Biochemist: The target is a DUF2917 domain-containing protein from Deltaproteobacteria bacterium ADurb.Bin510, possibly a single domain of it.

Target sequence: MPEIELKRNQVLRLKPGRYQVHSGCLWLTVRGQDLILEAGASCRLKGPVLAQALSATRLSLRPAPGGLRRLSLRVG

Starting antibody Fv: VH: QVQLQQSGAELARPGASVKLSCKATGYTFKHYVMQWVKQRPGQGMEWIGAIYPQYGVGRYTQKFKGKATLTADKSSSTAFMQLRSLASEDSAVYYCARGRSPSIPSDFAYWGQGTTLTVSS VL: QAVVTQESALTTSPGETVTLTCRSSTGAVGEGRYANWVQEKPDHLFTGLIGGTSNRFPGVPARFSGSLIGDKAALTITGAQTEDEAIYFCALQHELGRVFGGGTKLTVL

In silico complex, binder last:
Amino acid sequence: MPEIELKRNQVLRLKPGRYQVHSGCLWLTVRGQDLILEAGASCRLKGPVLAQALSATRLSLRPAPGGLRRLSLRVG
Amino acid sequence: QVQLQQSGAELARPGASVKLSCKATGYTFKHYVMQWVKQRPGQGMEWIGAIYPQYGVGRYTQKFKGKATLTADKSSSTAFMQLRSLASEDSAVYYCARGRSPSIPSDFAYWGQGTTLTVSS
Amino acid sequence: QAVVTQESALTTSPGETVTLTCRSSTGAVGEGRYANWVQEKPDHLFTGLIGGTSNRFPGVPARFSGSLIGDKAALTITGAQTEDEAIYFCALQHELGRVFGGGTKLTVL
């Protein structure tokens, strides 16, 4: 599964989708609200997101459950 | 109860630097983002930036990058803002503010009393 | 760069309902999480009123309510009182930070 890596202080735009944080911590800004997402957490991001790493962070987009298997991730 | 006690008024010369403080009591300082706001008469309110004390990571409005540096000392529960290369437009009242909760960090629920900075030649 | 626009001044009377609005140049204010409302009274006394567009902070009188009206955030004071005379700022999310409106001076006569 593709992983996204952020260095401390790095900012990245994330597409809507379901994300899993494997290590580190994120300061997210989504739809006018800030959220803190820590290691071990997952969440569904419903809109365009700016993510700032509070520490070195690894996260991945979770694959869609069930259905036909593909090499690419499915949102949903 | 949450209280944000800011440092006293400052008088400075152009070109100098100043460090303003915001001492927090009544909550666990390191878990709450601290925000900083500038108010000039006739210029309204400007958001400067914010710092997450546990990690020492900040955010800044582009205008204040290079002008302001935000830090936090967890042991004293105090947030700091340093302003460098002072000019007359830096004369203002500066506020610290905290959000309502750690999970919603960027509200303006609690405010310090403000610190007046006067930059004069 | 975003510009946040508020009415510069509004006048109301005790007991009346008044609505202040807040609009972004970069698009519609989203439902439920886009606006903070703050009250400034004389001698730089700032009090948070509302966050997340509609959530009153503890201790804020129930006559203050936040909502969306069309593409704008709105602060409604239902039954304005003389002590509500103040300057009201909204703040909206922009990128990683916030942008304040110019403030609305509310006069209660």
């Amino acid at each position: 599964m593709p992983e996204i890596e952020l260095k401390r202080n790095q900012v990245l735009r994330l597409k809507p989708g379901r994300y899993q944080v494997h290590s580190g911590c994120l300061w997210l800004t989504v739809r006018g609200q800030d959220l803190i997402l820590e290691a071990g957490a997952s969440c569904r991001l419903k809109g365009p997101v700016l993510a700032q790493a509070l520490s070195a962070t690894r996260l991945s987009l979770r694959p869609a459950p069930g259905g036909l298997r593909r090499l690419s991730l499915r949102v949903g | 109860q949450v209280q944000l006690q800011q440092s006293g008024a400052e008088l400075a010369r152009p070109g100098a630097s100043v460090k303003l403080s915001c001492k927090a009591t009544g909550y666990t300082f390191k878990h709450y983002v601290m925000q900083w706001v500038k108010q000039r008469p006739g210029q309204g309110m400007e958001w400067i930036g914010a710092i997450y004390p546990q990690y020492g990571v900040g955010r800044y409005t582009q205008k204040f990058k290079g002008k302001a540096t935000l830090t936090a000392d967890k042991s004293s529960s105090t947030a700091f803002m340093q302003l460098r290369s002072l000019a007359s437009e830096d004369s203002a009242v500066y506020y610290c503010a905290r959000g309502r909760s750690p999970s919603i960090p960027s509200d303006f629920a609690y405010w310090g009393q403000g610190t007046t900075l006067t930059v004069s030649s | 760069q975003a510009v946040v626009t508020q009415e510069s001044a509004l006048t109301t009377s005790p007991g009346e309902t008044v609505t202040l609005t807040c609009r972004s140049s970069t698009g519609a204010v989203g439902e439920g999480r886009y606006a903070n409302w703050v009250q400034e009274k004389p001698d730089h006394l700032f009090t948070g009123l509302i966050g997340g567009t509609s959530n009153r902070f503890p201790g804020v009188p129930a006559r203050f309510s936040g909502s969306l009206i069309g593409d704008k955030a709105a602060l409604t004071i239902t039954g304005a009182q003389t002590e509500d005379e103040a300057i009201y700022f909204c703040a909206l999310q922009h990128e990683l930070g916030r942008v304040f409106g110019g403030g609305t001076k509310l006069t209660v006569l």

Where is the site?

Structural biologist: Mostly on strands carrying target Trp27, Thr29, Asp34, Ile36 and Gln52, with loops contributing Arg8, Gly32 and Leu54. Numbering is sequential along each chain, not an antibody scheme. All structures and outcomes here are computed predictions, not measurements. Each variant is compared with the parent, the best design so far.

Biochemist: Sort VH Val33 to Phe for me: stronger binder, weaker binder, or no change?

Structural biologist: Weaker, by prediction. This CDR-H1 valine rests against target Trp27. Phenylalanine keeps that contact and reaches target Ile36, but VH Ala50 loses touch with the tryptophan. The larger ring may crowd an already snug spot.

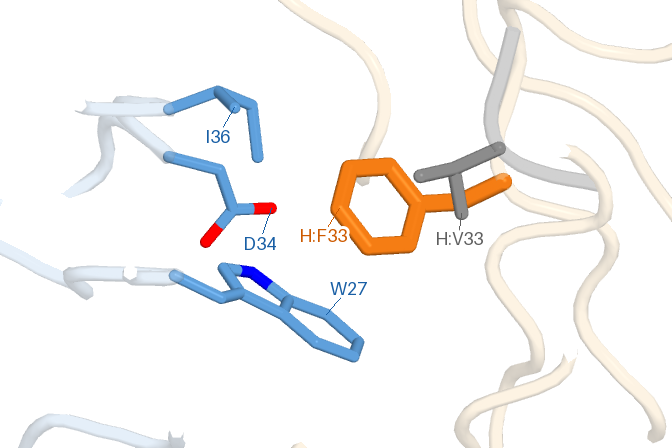
VH Val33 to Phe, with the old side chain gray, the new one orange, and target Trp27, Asp34 and Ile36 blue. The close-ups each come from a single predicted structure, whose polar contacts are dashed; the text goes by what most predictions agree on, which may be fewer bonds.

Biochemist: Before I order VH Gly58 to Tyr with VH Ser103 to Asn, does the pair hurt binding?

Structural biologist: Yes, predicted binding suffers. In CDR-H2, position 58 keeps its backbone hydrogen bond to target Gln52, while in CDR-H3 either residue at 103 only grazes target Asp34 and Leu35. Elsewhere, VH Ala50 loses target Trp27, and VH Arg59 loses its hydrogen bond to target Thr29. Neither mutation can be singled out.

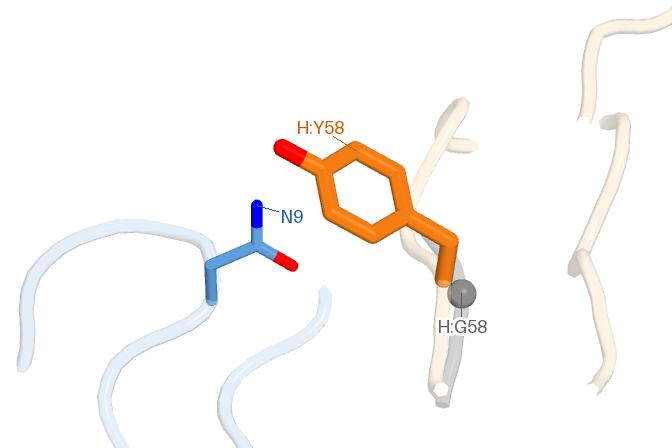
VH Gly58 to Tyr, with target Asn9.

Biochemist: Would VH Tyr52 to His bind better or worse than the parent?

Structural biologist: Better in the model, so it becomes the parent. The CDR-H2 tyrosine lies against target Ile36 and Leu54. Histidine keeps only the leucine, but VH Pro105 now meets target Trp27. Perhaps the smaller ring lets CDR-H3 settle closer.

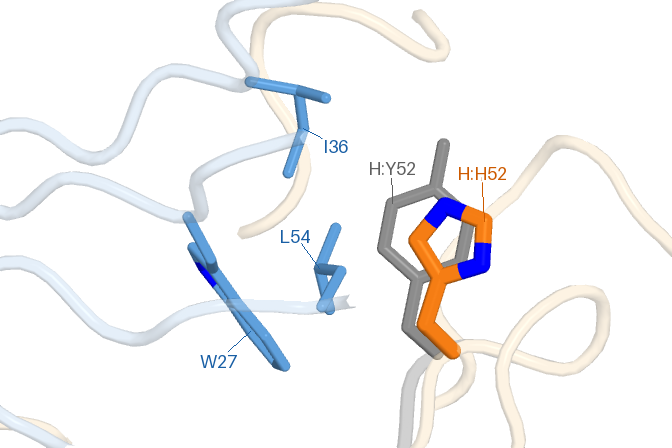
VH Tyr52 to His, with target Trp27, Ile36 and Leu54.

Biochemist: Suppose someone changes VH Tyr55 to Ile. Is that an upgrade?

Structural biologist: No, a large predicted downgrade. This CDR-H2 tyrosine covers target Cys25, Leu54 and Ser55, and its backbone hydrogen-bonds to target Arg8. The isoleucine variant cannot be placed reliably, so its contacts are unknown. A branched side chain may be a poor substitute for the broad ring.

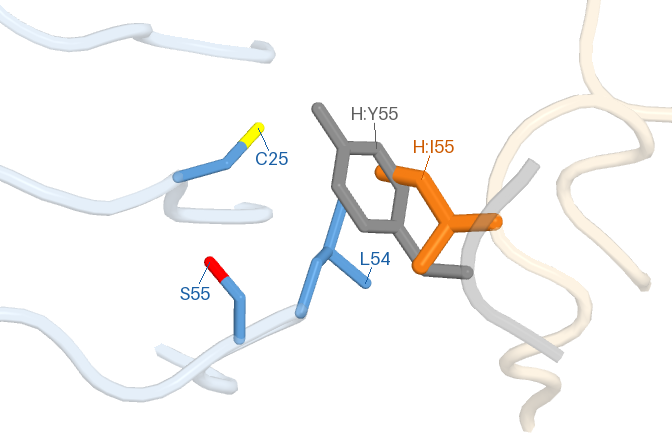
VH Tyr55 to Ile, with target Cys25, Leu54 and Ser55.

Biochemist: Quick check on VH Gln54 to Gly: gain, loss, or wash?

Structural biologist: A computed wash, and the parent stays. Neither residue makes lasting contact with the target, which probably explains why this CDR-H2 side chain is dispensable.

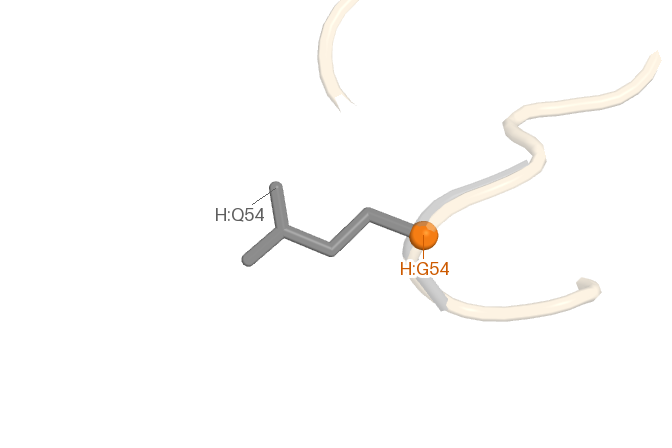
VH Gln54 to Gly, with no target residue near enough to draw.

Biochemist: Where does VH His52 to Tyr plus VH Tyr55 to Glu fall: stronger, weaker, or unchanged?

Structural biologist: Much weaker, as modelled. The restored tyrosine regains target Ile36 and hydrogen-bonds to target Glu38. The glutamate keeps the backbone bond to target Arg8 and contact with Leu54, but gives up Cys25 and Ser55. VH Val57 also loses target Gln52, and the salt bridge from VL Glu31 to target Arg31 breaks. This variant alone cannot apportion the damage.

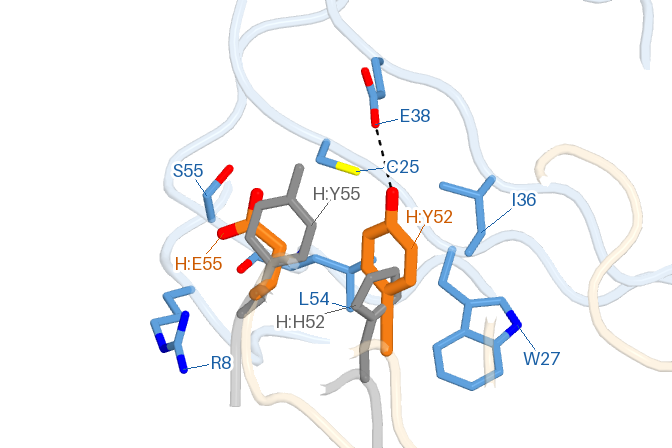
VH His52 to Tyr and Tyr55 to Glu, with target residues including Arg8, Cys25, Ile36, Glu38 and Leu54.

Biochemist: Does VH Tyr55 to Glu hurt binding by itself?

Structural biologist: Yes, binding is expected to suffer. Again target Arg8 and Leu54 stay engaged while Cys25 and Ser55 are lost. A charged, flexible side chain probably covers this patch less well than a ring. The drop is smaller than for the pair, consistent with histidine being preferable at VH 52.

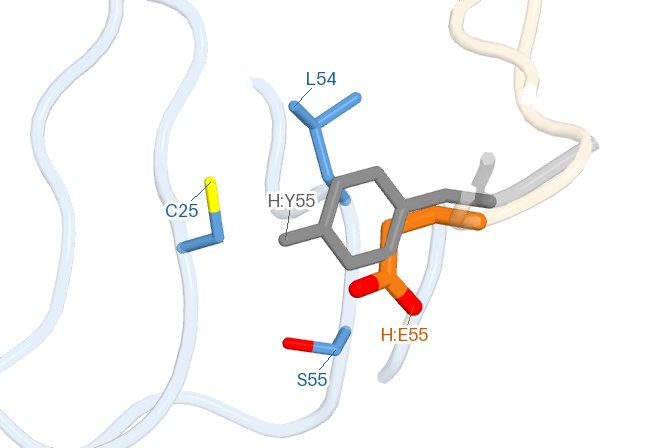
VH Tyr55 to Glu, with target Cys25, Leu54 and Ser55.

Biochemist: Would VH Val57 to Gln with VL Glu31 to Met do better or worse than the parent?

Structural biologist: Neither; predicted binding is about the same, and the pair is not kept. The CDR-H2 valine touches target Arg8, Asn9, Gln52 and Leu54, and glutamine retains all but Gln52. In CDR-L1, uncharged methionine forfeits the salt bridge to target Arg31. VH Gly56 loses its backbone bond to target Arg8, but VH Ile104 gains target Val75, and VL Leu96 replaces VL Gln93 against target Thr29. Gains and losses may cancel.

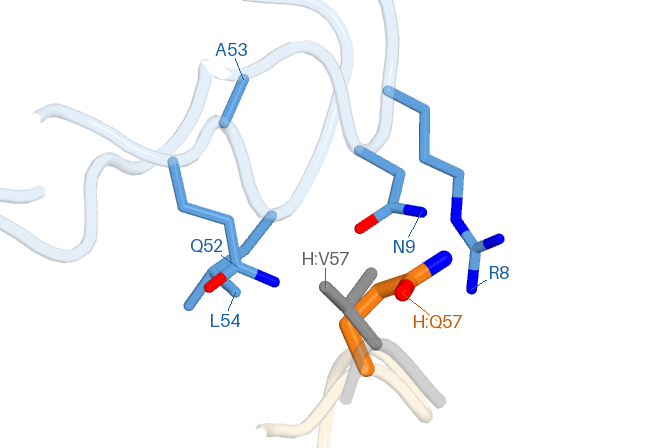
VH Val57 to Gln, with target Arg8, Asn9, Gln52 and Leu54.

Biochemist: Would VL Gln93 to Asp be an upgrade?

Structural biologist: No, a modelled downgrade. This CDR-L3 glutamine sits against target Thr29 and Gly32 and hydrogen-bonds to target Asp34. Aspartate keeps only the glycine contact. It is shorter, lacks the amide donor, and probably repels the target's carboxylate.

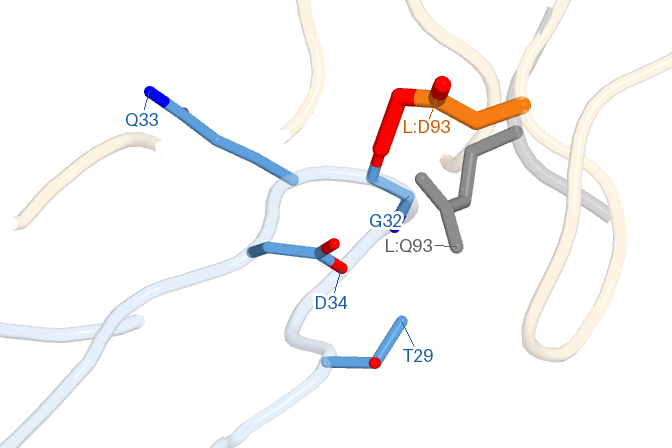
VL Gln93 to Asp, with target Thr29, Gly32, Gln33 and Asp34.

Biochemist: And VH Val57 to Trp: gain, loss, or wash?

Structural biologist: A predicted loss. Tryptophan keeps target Arg8 and Asn9 but leaves Gln52 and Leu54. The VL Glu31 salt bridge also goes, as does VL Gln93's contact with target Thr29. Glutamine here still reaches target Leu54, so the indole may be too bulky to fit beside it.

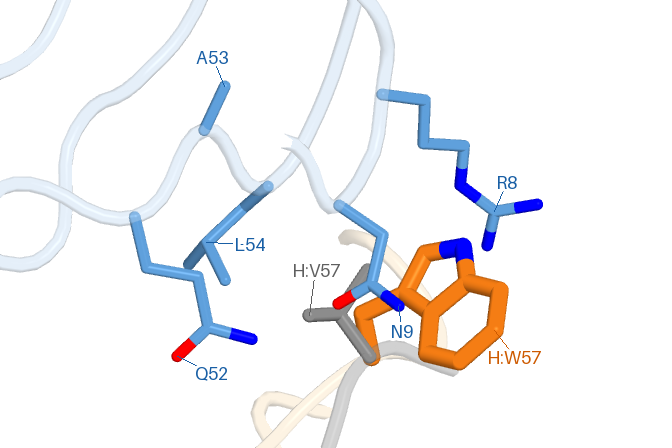
VH Val57 to Trp, with target Arg8, Asn9, Gln52 and Leu54.

Biochemist: Which bin for VH Gly58 to Ile: stronger, weaker, or no change?

Structural biologist: No real change is predicted, so glycine stays. Its backbone hydrogen bond to target Gln52 gives way to a glancing contact. That bond seems dispensable, and the position can apparently accept a side chain.

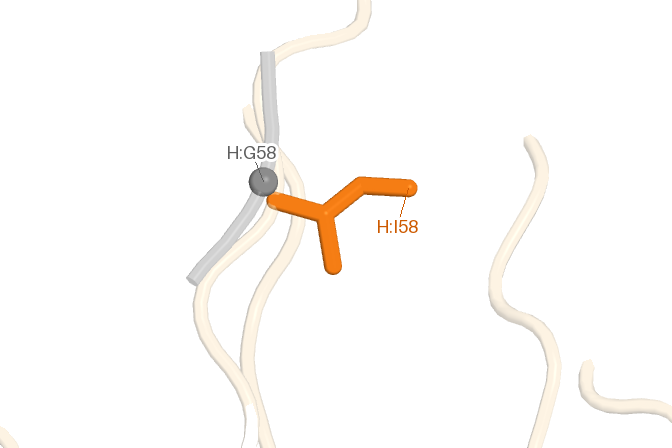
VH Gly58 to Ile, with no target residue close enough to show.

Biochemist: Before VH Pro105 to Arg with VL Glu95 to Ile goes on the order sheet, does it hurt?

Structural biologist: Yes, computed binding suffers badly. The CDR-H3 proline nestles against target Trp27, Asp34 and Ile36, and arginine loses the tryptophan. In CDR-L3, position 95 only skims the target either way. Also gone are VH Ser103's backbone bond with target Ile36, VH Ser106's packing against target Asp34, and the VL Glu31 salt bridge. Proline's rigidity may hold CDR-H3 in shape, though the pair doesn't isolate it.

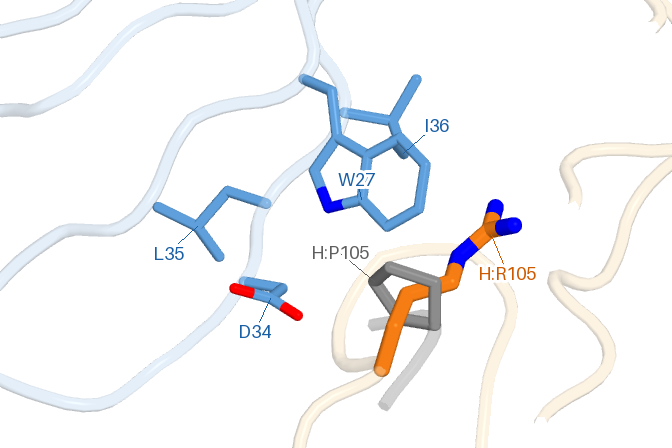
VH Pro105 to Arg, with target Trp27, Asp34, Leu35 and Ile36.

Biochemist: Is VL Tyr34 to Gln better or worse than the parent?

Structural biologist: Better, by prediction, and it is carried forward. The CDR-L1 tyrosine leans on target Arg31, Gly32 and Gln33. Glutamine concentrates on Gly32, where the two backbones now share a hydrogen bond, although the VL Glu31 salt bridge is lost. A slimmer side chain may let the main chains approach.

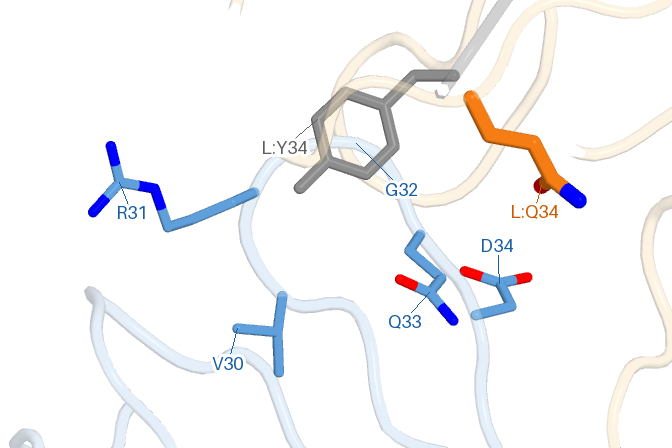
VL Tyr34 to Gln, with target Val30 through Asp34.

Biochemist: Suppose someone combines VH Val33 to Phe with VH Arg100 to Gly. An upgrade?

Structural biologist: No, a steep downgrade in the model. Phenylalanine adds target Ile36 and Leu54 to Trp27, but VH Ala50 again loses that tryptophan. VH Ser106 loses its hydrogen bond to target Asp34, and VL Gln93 leaves target Thr29. Neither residue at VH 100 steadily engages the target, though glycine might loosen CDR-H3. Each mutation's share is uncertain.

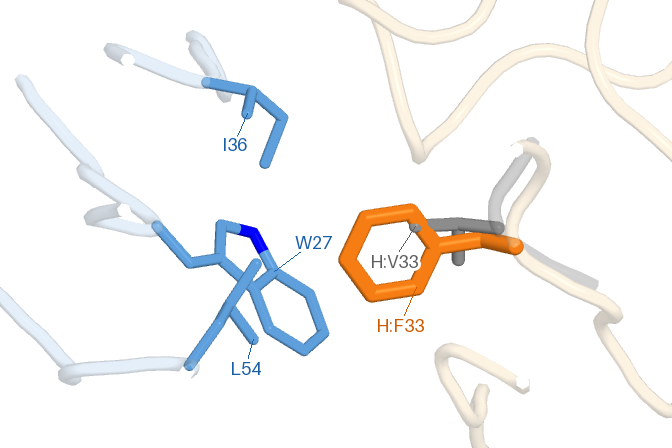
VH Val33 to Phe, with target Trp27, Ile36 and Leu54.

Biochemist: Quick check on VL Gly32 to His with VL Leu96 to Arg: gain, loss, or wash?

Structural biologist: A predicted gain, and both are kept. In CDR-L1, histidine, like glycine, only brushes target Arg31 and Gly32. In CDR-L3, arginine preserves leucine's contact with target Leu50, adds Thr29 and hydrogen-bonds to Gln52. Its long stem can pack while its tip donates hydrogen bonds, a plausible explanation, but neither mutation appears alone.

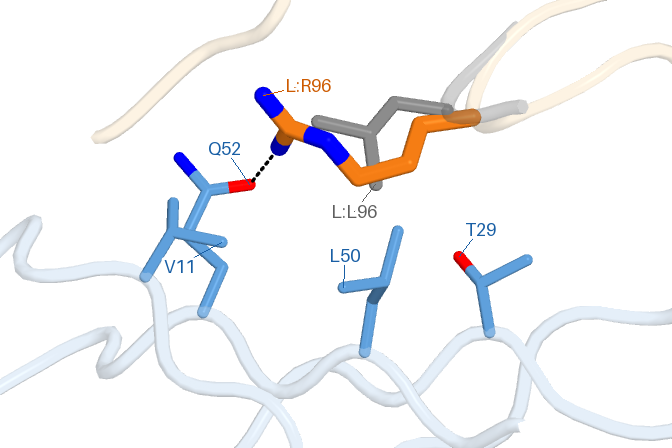
VL Leu96 to Arg, with target Val11, Thr29, Leu50 and Gln52.

Biochemist: Which design is best overall?

Structural biologist: That one, combining VH Tyr52 to His with VL Gly32 to His, Tyr34 to Gln and Leu96 to Arg. It is predicted to bind far better than the start, with a confidently modelled interface.

Final sequence: VH: QVQLQQSGAELARPGASVKLSCKATGYTFKHYVMQWVKQRPGQGMEWIGAIHPQYGVGRYTQKFKGKATLTADKSSSTAFMQLRSLASEDSAVYYCARGRSPSIPSDFAYWGQGTTLTVSS VL: QAVVTQESALTTSPGETVTLTCRSSTGAVGEHRQANWVQEKPDHLFTGLIGGTSNRFPGVPARFSGSLIGDKAALTITGAQTEDEAIYFCALQHERGRVFGGGTKLTVL

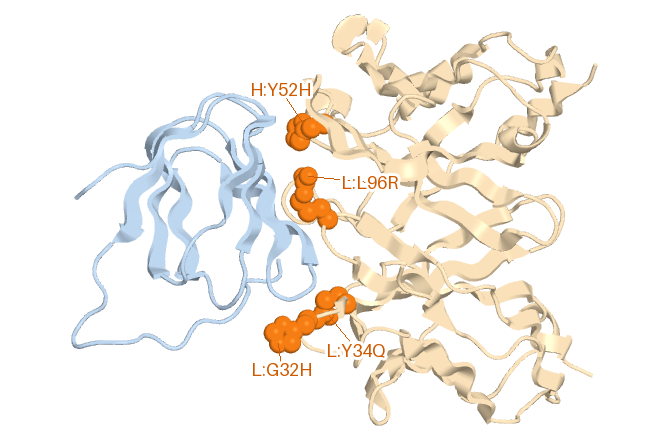
The final complex, with the target pale blue, the binder pale orange, and side chains that differ from the start as orange spheres.

Biochemist: So what does this target want from a binder?

Structural biologist: The predictions favor compact side chains around target Trp27: VH Val33, Ala50 and Pro105. Around target Leu54, they favor a broad aromatic ring at VH 55, the smaller histidine at VH 52 and modest bulk at VH 57. Target Asp34 is met by donors and positive charges, from VH Arg59 and Ser106 and VL Gln93 and Arg98. Backbone bonds join VH Ser103 to target Ile36 and VL Gln34 to target Gly32, and a long donor at VL 96 may suit target Gln52.

They disfavor big rings at VH 33 and 57, isoleucine or glutamate at VH 55, aspartate at VL 93, and possibly replacing VH Pro105. A side chain that touches more of the target is not necessarily favored, especially when its neighbors lose their hold.